Target, an SCP2 domain-containing protein from Bacteria (possibly one domain of a longer chain): MALSFPSLEWVEEFKRQINSSEGYKKAGATWTAGPVALIISAKPEIGLNEDWGIWLDLHQGICRDAKRVSFEEAQKAPFCITGGYARWKQVIKKELGPVKGMMQGKLRLKGDLPTIVRYIKASQELVECTTRIETKFLDE
Starting design, a nanobody (VHH) of 115 residues, numbered sequentially along the chain: QVQLVESGGGLVQAGGSLRLSCAASGFTFPISVMAWYRQAPGKEREWVAAILASNGNTKYADSVKGRFTISRDNAKNTVYLQMNSLKPEDTAVYYCYVLSSDEYWGQGTQVTVSA

Co-folded model of the target and the binder:
Amino acid sequence: MALSFPSLEWVEEFKRQINSSEGYKKAGATWTAGPVALIISAKPEIGLNEDWGIWLDLHQGICRDAKRVSFEEAQKAPFCITGGYARWKQVIKKELGPVKGMMQGKLRLKGDLPTIVRYIKASQELVECTTRIETKFLDE
Amino acid sequence: QVQLVESGGGLVQAGGSLRLSCAASGFTFPISVMAWYRQAPGKEREWVAAILASNGNTKYADSVKGRFTISRDNAKNTVYLQMNSLKPEDTAVYYCYVLSSDEYWGQGTQVTVSA
Repeated sequence: MALSFPSLEWVEEFKRQINSSEGYKKAGATWTAGPVALIISAKPEIGLNEDWGIWLDLHQGICRDAKRVSFEEAQKAPFCITGGYARWKQVIKKELGPVKGMMQGKLRLKGDLPTIVRYIKASQELVECTTRIETKFLDE
Repeated sequence: QVQLVESGGGLVQAGGSLRLSCAASGFTFPISVMAWYRQAPGKEREWVAAILASNGNTKYADSVKGRFTISRDNAKNTVYLQMNSLKPEDTAVYYCYVLSSDEYWGQGTQVTVSA
């Protein structure tokens, strides 16, 4: 059954996909730079009435926890990536690379850019994990 | 047209040195990060070093710390990798990487370190 993006069920499945991914386990094996937060900006016209934060407690190739957080809590992560719904939909559909999106202003990064470059393969593997989630988008 | 032109690879004895260069041209957006990756036969490409264009901050893989130095000539958009105390396990194709409006990769230059 398709899971709405975003939803608590979608986030739990994302965690499961990350933890079953051999690609992410390898690419993220040395990650100790702390949690990564993803913020989907509110878009009331499709039913997303407030900003929706996803907190990923990534550590050495494992997602130890994945949960919904407020915008304010998300900003406490050493890496926080913010974007509109359509931009995150493009990322999940592999129509927009997240690093490219950051550099073109389509996604906003709060965090150390050289560290992002070091872990580009890990970011690609995280996107691959999202592609394995049977997703229903709110605007379709 | 974006171009990344790598040079400086070759064959060297263990303990020796090489300096890799990568000249970046044709970029219409500012370059944010320049980096080097390497790929040994049968292995996945691995990150080696990066330099942030805005302030020159550098980061290195643990396997090369103290032996390799990344630097940049801001005026020429050229990134360098000075490789000292080379070991046979440094043998790989070395790739230049540039982050600007998108990710850009060089064609690679072979470094071979003989025992």

Nothing here has been tested at the bench: the structures, and every effect on binding, are a model's predictions.

The modelled site on the target is largely helical. Val99, Lys100, Met103 and Gln104 lie on one helical stretch, and Leu113, Pro114, Val117, Arg118 and Ile120 on another, with Asp112 in a loop just before it. The surface is mostly greasy, with charge at its edges.

The starting binder meets it with all three CDRs and two framework residues. In CDR1, Val33 rests against the target's Leu113 and Val117. In CDR2, Leu52 touches Pro114, while Lys59 pairs with Asp112 and also contacts Pro114. In CDR3, Tyr97 covers Val117 and Ile120; Leu99 reaches Val99, Met103, Leu113 and Val117; the backbone of Ser101 hydrogen-bonds to Gln104; Asp102 forms a salt bridge with Lys100; and Glu103 lies against Val99 and Ile120. From the framework, the Tyr37 side chain hydrogen-bonds to the backbone of Val117, and Trp47 contacts Arg118.

In each step, swaps are made on the template, the best design so far.

## Step 1: Ser32 and Tyr97

Scored with asparagine in place of Ser32 (CDR1) and tryptophan in place of Tyr97 (CDR3). Predicted verdict: a large loss. The template stays as it is. Ser32 only grazes the target's Met103 and Leu113, whereas Tyr97 covers Val117 and Ile120. With both swaps, the model finds no placement it trusts. The larger Trp97 may crowd the greasy patch, but the two changes are not separated.

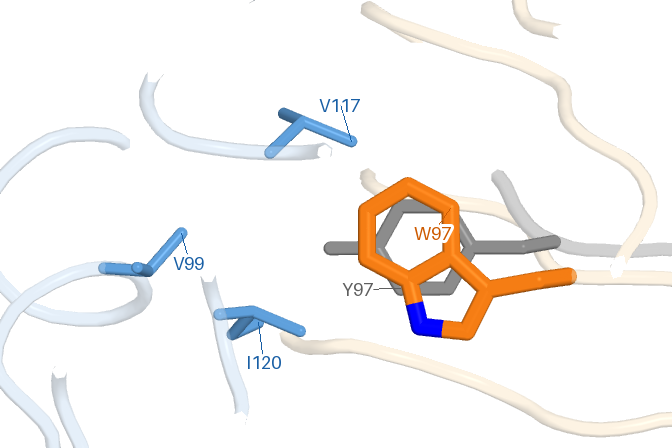
Tryptophan in place of Tyr97, near the target's Val99, Val117 and Ile120; the old side chain is gray, the new one orange and the target's residues blue. Only one of the repeated predictions is pictured each time, with dashes for its possible hydrogen bonds; the text counts only contacts that most of the models share.

## Step 2: Val33

Scoring isoleucine in place of Val33 (CDR1) suggests better binding to the target. This swap becomes part of the template. Val33 touches the target's Leu113 and Val117; Ile33 keeps both and adds Pro114. Elsewhere, Lys59 gains a hydrogen bond to Thr115, while Leu99 gives up its contact with Val117. The likely reason is size: one more carbon lets a greasy side chain cover more of a greasy surface.

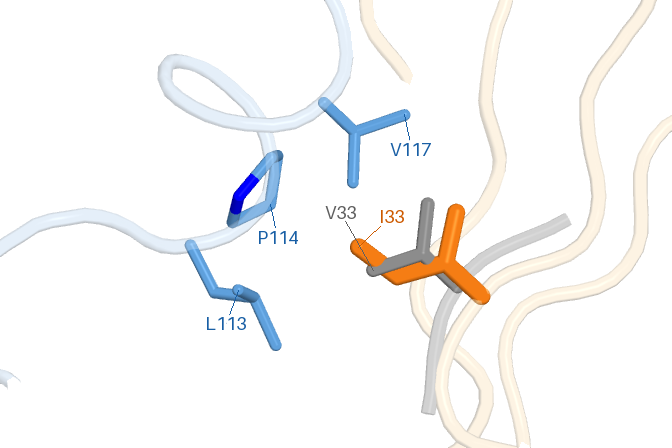
Isoleucine in place of Val33, with the target's Leu113, Pro114 and Val117.

## Step 3: Tyr97 and Ser100

The variant with valine in place of Tyr97 and tyrosine in place of Ser100, both in CDR3, is predicted to behave as a badly compromised binder. The template is unchanged. Tyr97 lies over the target's Val117 and Ile120, and Ser100 makes only slight contact with Met103. Neither new residue has a reliable position. Val97 is greasy but small and lacks a ring, so it probably covers less of the patch; what Tyr100 contributes cannot be told apart.

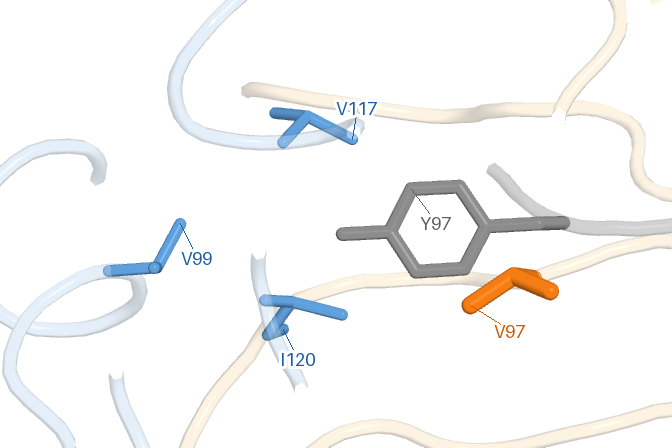
Valine in place of Tyr97, with the target's Val99, Val117 and Ile120.

## Step 4: Ser100 and Asp102

Scored with aspartate in place of Ser100 and phenylalanine in place of Asp102, both in CDR3. Predicted verdict: a large loss. The template carries on without them. Asp102 pairs with the target's Lys100, while Ser100 has little contact. In the variant, the binder is modelled in a different pose and neither new residue holds a steady contact. Phe102 has no charge to offer Lys100, which may contribute, though the paired swap leaves this open.

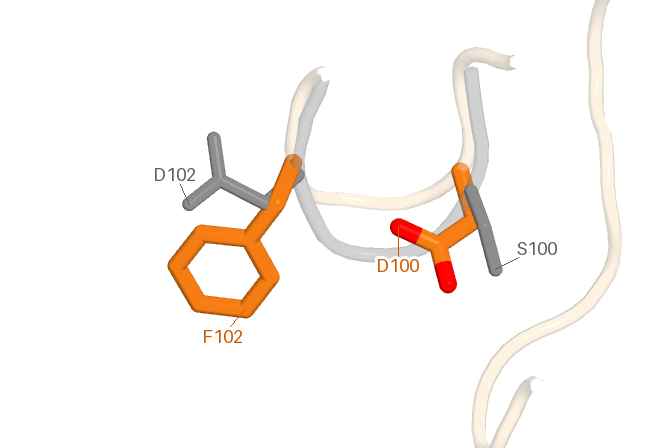
Phenylalanine in place of Asp102 and aspartate in place of Ser100, with the old binder laid onto the new pose; no target residue is close enough to be drawn.

## Step 5: Ser32 and Leu52

Scoring alanine in place of Ser32 (CDR1) and valine in place of Leu52 (CDR2) suggests much poorer binding to the target. Neither swap is kept. Leu52 normally sits against the target's Pro114; Val52 lands on Met103 instead, in a changed pose. Ala32 keeps a faint touch on Met103 and loses the one on Leu113. Valine is shorter than leucine and may not fill the same space, but either swap could be behind the shift.

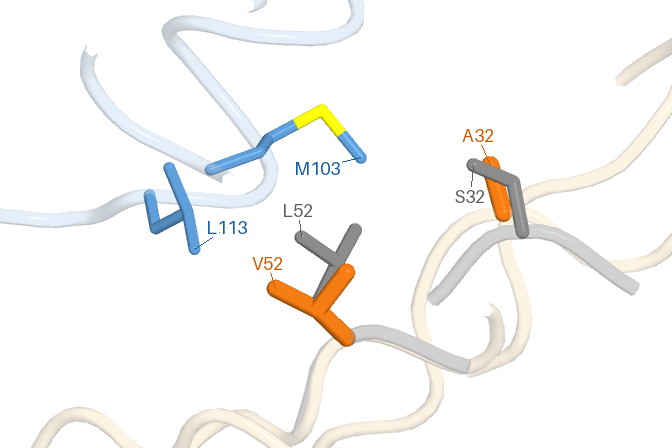
Valine in place of Leu52 and alanine in place of Ser32, with the old binder laid onto the new pose, near the target's Met103 and Leu113.

## Step 6: Tyr97 and Asp102

The variant with leucine in place of Tyr97 and proline in place of Asp102, both in CDR3, is predicted to behave as a severely compromised binder. The template stands. The swaps replace the ring over the target's Val117 and Ile120 and the negative charge facing Lys100. No dependable pose comes back. Leu97 is greasy but not aromatic, and Pro102 is uncharged, so either loss could matter.

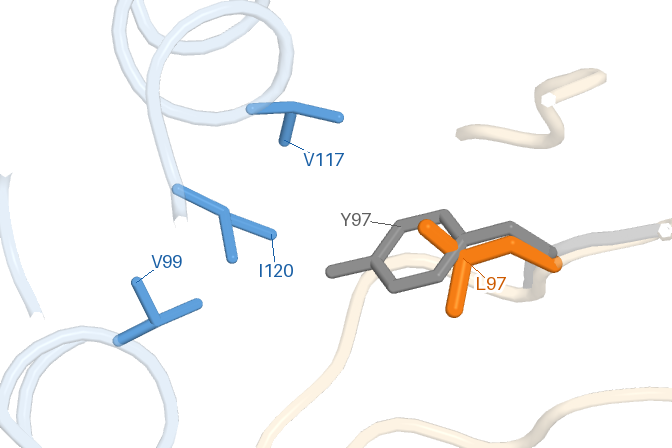
Leucine in place of Tyr97, laid onto the earlier design's pose, with the target's Val99, Val117 and Ile120.

## Step 7: Leu99 and Ser101

Scored with glutamate in place of Leu99 and arginine in place of Ser101, both in CDR3. Predicted verdict: a large loss. The template remains. Leu99 nestles among the target's Val99, Met103 and Leu113, and the Ser101 backbone hydrogen-bonds to Gln104. The model cannot place either replacement with confidence. A charged Glu99 is a poor match for three greasy neighbors, which is a plausible cause, though Arg101 may share in it.

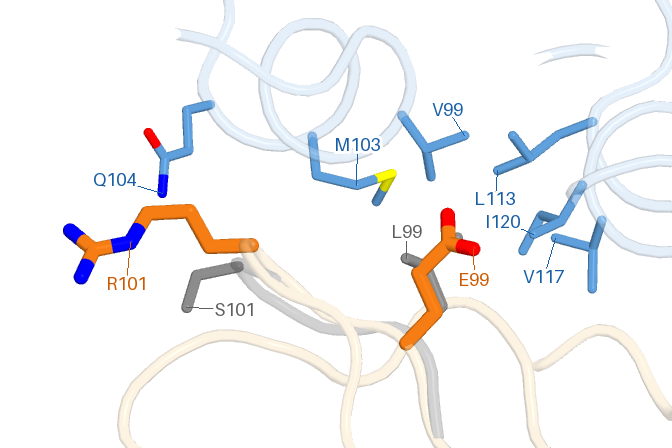
Glutamate in place of Leu99 and arginine in place of Ser101, laid onto the earlier design's pose, with the target's Val99, Met103, Gln104, Leu113, Val117 and Ile120.

## Step 8: Ser101

Scoring aspartate in place of Ser101 (CDR3) suggests much poorer binding to the target. The swap is dropped. In the template, the backbone of Ser101 hydrogen-bonds to the target's Gln104. Asp101 has no steady contact, and Lys59 also loses its hydrogen bond to Thr115. These losses fit the result, but they do not show why this side chain brings them about.

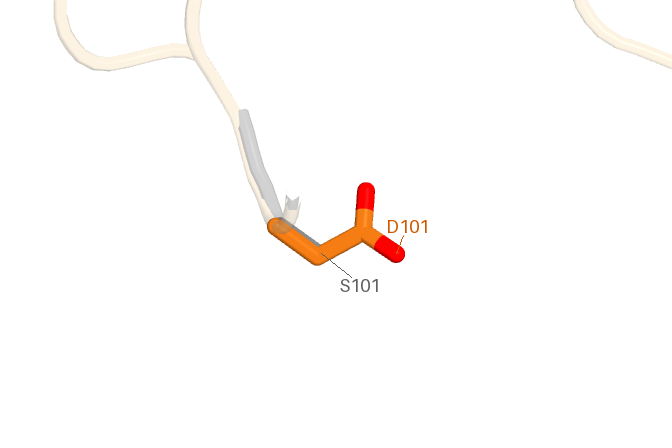
Aspartate in place of Ser101, with the old binder laid onto the new pose; no target residue is close enough to be drawn.

## Step 9: Ser32 and Leu99

The variant with glycine in place of Ser32 (CDR1) and phenylalanine in place of Leu99 (CDR3) is predicted to behave as a badly compromised binder. The template is untouched. Leu99 sits among the target's Val99, Met103 and Leu113, with Ser32 at the margin near the last two. The variant has no trustworthy pose. Phe99 is still greasy, so its bulk may be the difficulty, but Gly32 cannot be ruled out.

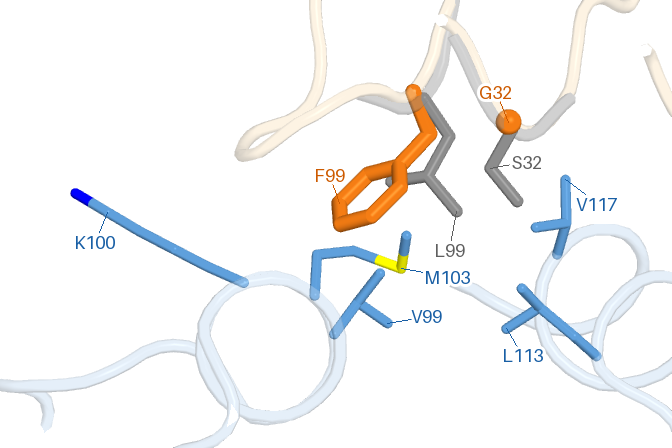
Phenylalanine in place of Leu99 and glycine in place of Ser32, laid onto the earlier design's pose, with the target's Val99, Lys100, Met103, Leu113 and Val117.

## Step 10: Lys59

Scored with serine in place of Lys59 (CDR2). Predicted verdict: a large loss. Lysine stays in the template. Lys59 forms a salt bridge with the target's Asp112, touches Pro114 and hydrogen-bonds to Thr115. With Ser59 the model settles on no pose. Serine is short and uncharged, so it cannot replace the charge pairing, the likeliest reason for the drop.

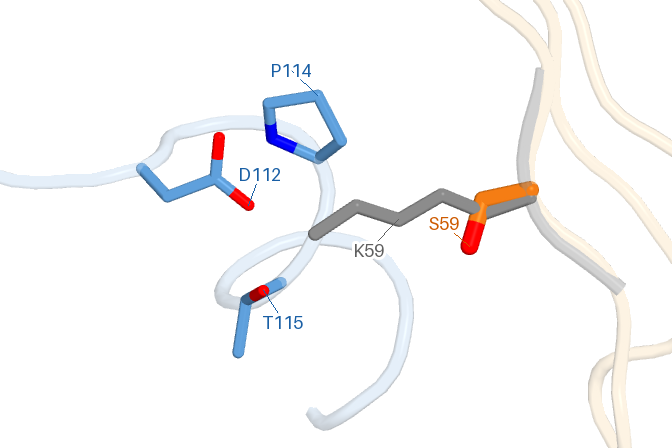
Serine in place of Lys59, laid onto the earlier design's pose, with the target's Asp112, Pro114 and Thr115.

## Step 11: Ser100

Scoring tryptophan in place of Ser100 (CDR3) suggests much poorer binding to the target. The template keeps serine. Ser100 has only a glancing contact with the target's Met103, yet Trp100 leaves the complex without a reliable pose. Here the swap stands alone, so the predicted loss belongs to it. A large side chain probably does not fit where a small one sits.

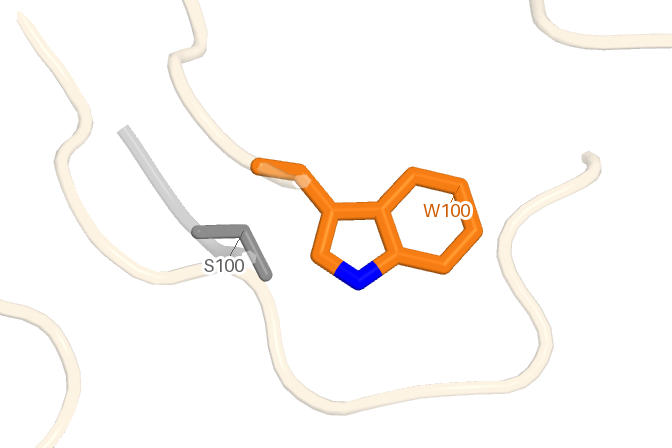
Tryptophan in place of Ser100; no target residue is close enough to be drawn.

## Step 12: Lys59

The variant with asparagine in place of Lys59 (CDR2) is predicted to behave as a severely compromised binder. Lysine is retained. The contacts at stake are again the target's Asp112, Pro114 and Thr115, and again no convincing pose emerges. Asparagine is polar but neutral, so polarity alone seems not to stand in for a positive charge facing Asp112.

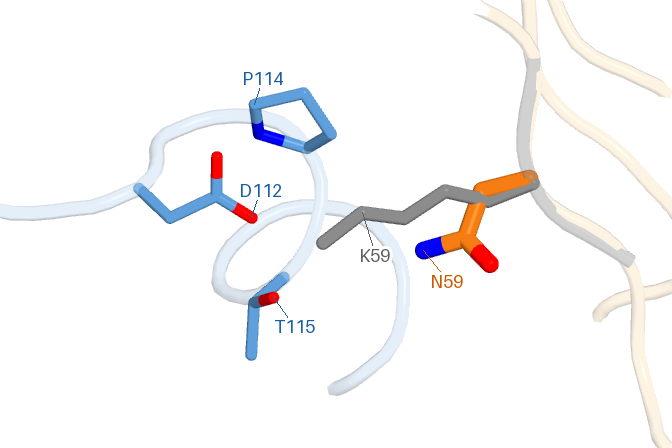
Asparagine in place of Lys59, laid onto the earlier design's pose, with the target's Asp112, Pro114 and Thr115.

## Step 13: Leu52 and Ser101

Scored with glutamine in place of Leu52 (CDR2) and aspartate in place of Ser101 (CDR3). Predicted verdict: a gain. Both swaps enter the template. Gln52 still rests on the target's Pro114, and the backbone at position 101 still hydrogen-bonds to Gln104. Asp101 alone fails in step 8, so its effect depends on the company it keeps. Gln52 is untested by itself, and the listed contacts do not explain the improvement.

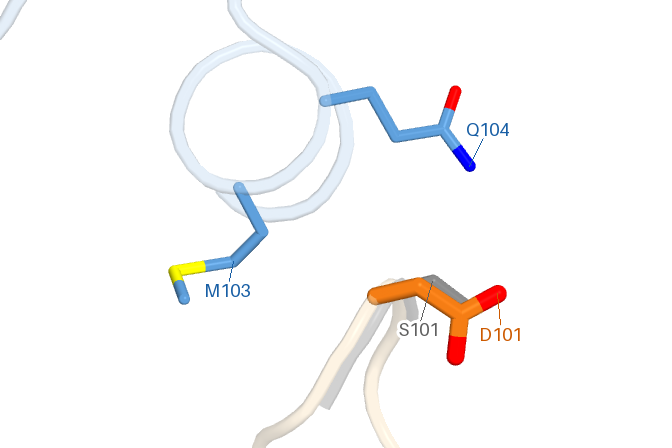
Aspartate in place of Ser101, with the target's Met103 and Gln104.

## Step 14: Ser100 and Asp102

Scoring glycine in place of Ser100 and asparagine in place of Asp102, both in CDR3, suggests much poorer binding to the target. The template does not change. Gly100 keeps the slight touch on the target's Met103. Asn102 still lies against Lys100 but loses the salt bridge. Removing that charge may hurt, although added flexibility at Gly100 is an equally open explanation.

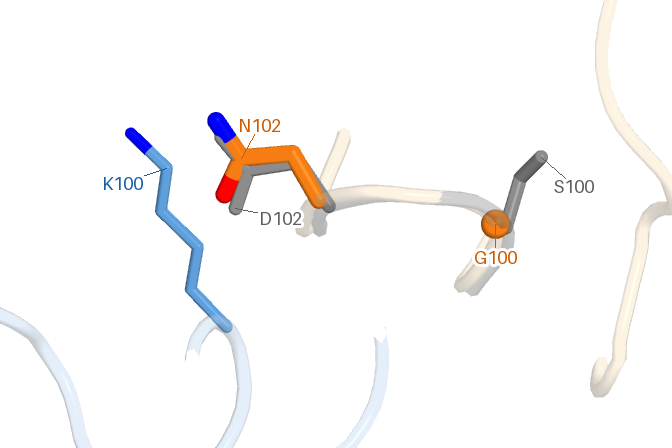
Asparagine in place of Asp102 and glycine in place of Ser100, with the target's Lys100.

## Step 15: Ile33 and Asp102

The variant with leucine in place of Ile33 (CDR1) and leucine in place of Asp102 (CDR3) is predicted to behave as a compromised binder, a plain loss rather than a large one. The template keeps both residues. Leu33 holds the same three target residues as Ile33: Leu113, Pro114 and Val117. Leu102 stays against Lys100 without the salt bridge. The binder's Glu44 pairs with the target's Lys121 and Asn57 hydrogen-bonds to Asp112, but Tyr97 loses Ile120, Asp101 its bond to Gln104, and Glu103 its contact with Val99. The new polar contacts apparently do not compensate for the weakened CDR3.

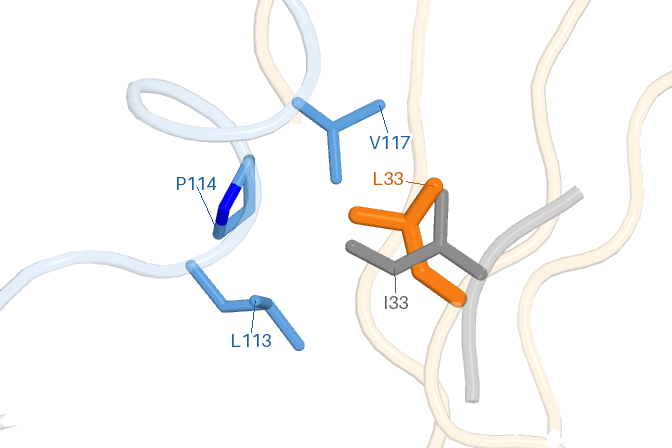
Leucine in place of Ile33, with the target's Leu113, Pro114 and Val117.

## Step 16: Tyr97 and Glu103

Scored with phenylalanine in place of Tyr97 and phenylalanine in place of Glu103, both in CDR3. Predicted verdict: a gain. Both swaps join the template. Phe97 keeps the target's Val117 and Ile120. Glu103 touches only Val99 in this template; Phe103 reaches Val99 and Ile120. Lys59 loses its hydrogen bond to Thr115, and Asp102 its salt bridge with Lys100, though these losses do not outweigh the gain. Two aromatic, uncharged side chains suit this greasy patch, but their shares are not separated.

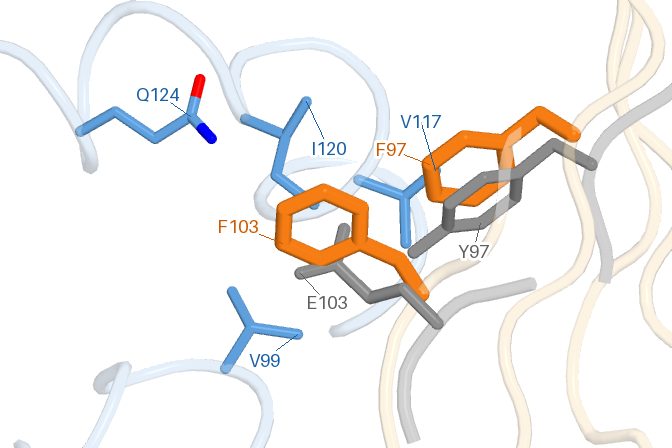
Phenylalanine in place of Tyr97 and of Glu103, with the target's Val99, Val117, Ile120 and Gln124.

## Step 17: Ser32 and Ile33

Scoring leucine in place of Ser32 and arginine in place of Ile33, both in CDR1, suggests much poorer binding to the target. The template is kept. Ile33 lies against the target's Leu113, Pro114 and Val117, and Ser32 skims Met103 and Leu113. No firm pose survives. A charged Arg33 is ill suited to that greasy surface, a probable cause, with Leu32 a possible contributor.

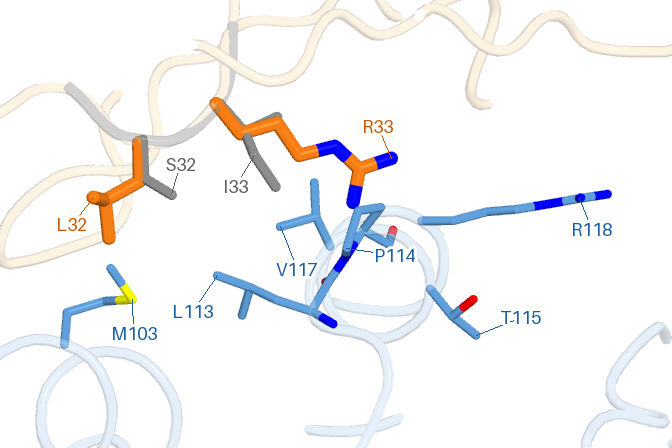
Arginine in place of Ile33 and leucine in place of Ser32, laid onto the earlier design's pose, with the target's Met103, Leu113, Pro114, Thr115, Val117 and Arg118.

## The final design

The overall best is the template from step 16, carrying Ile33, Gln52, Phe97, Asp101 and Phe103. It is predicted to bind far better than the starting design, and its modelled interface is confident.

Final design: QVQLVESGGGLVQAGGSLRLSCAASGFTFPISIMAWYRQAPGKEREWVAAIQASNGNTKYADSVKGRFTISRDNAKNTVYLQMNSLKPEDTAVYYCFVLSDDFYWGQGTQVTVSA

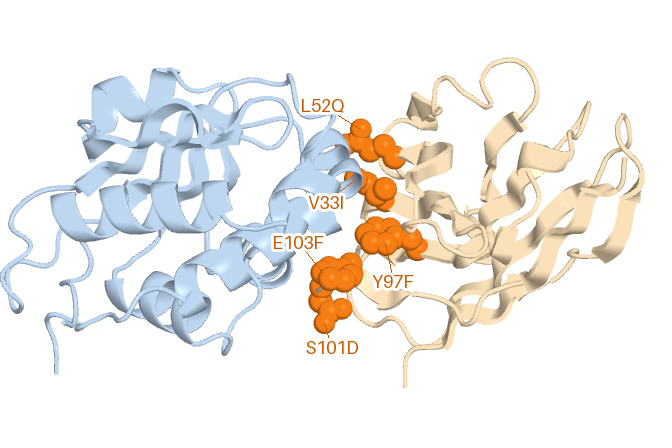
The whole final complex, with the target pale blue, the binder pale orange, and the side chains that differ from the start shown as orange spheres.

## What this target wants from a binder

The predictions favor a greasy center with a positive charge at its edge. Position 33 wants a branched, greasy side chain: isoleucine improves on valine by itself, while leucine and arginine appear only in losing pairs. Position 97 favors a ring of tyrosine or phenylalanine size over the target's Val117 and Ile120; tryptophan, valine and leucine all fail, each alongside another swap. Phenylalanine at 103 fits beside Val99 and Ile120, though its gain is shared with Phe97. Leucine is the safest choice at 99, since glutamate and phenylalanine both come in losing pairs.

Lysine at 59 is the clearest charge requirement: serine and asparagine each fail alone opposite Asp112. Aspartate at 102 is best kept near Lys100, because every replacement sits in a losing pair, yet the final design does without the salt bridge itself. Position 52 accepts glutamine against Pro114, with Asp101 present; Asp101 without Gln52 does poorly.

Ser32 and Ser100 touch little but are best left alone. Tryptophan at 100 fails by itself, and the other swaps at these two positions all belong to losing pairs. The main things to avoid are charge in the greasy center, bulk at 100, and loss of the positive charge at 59.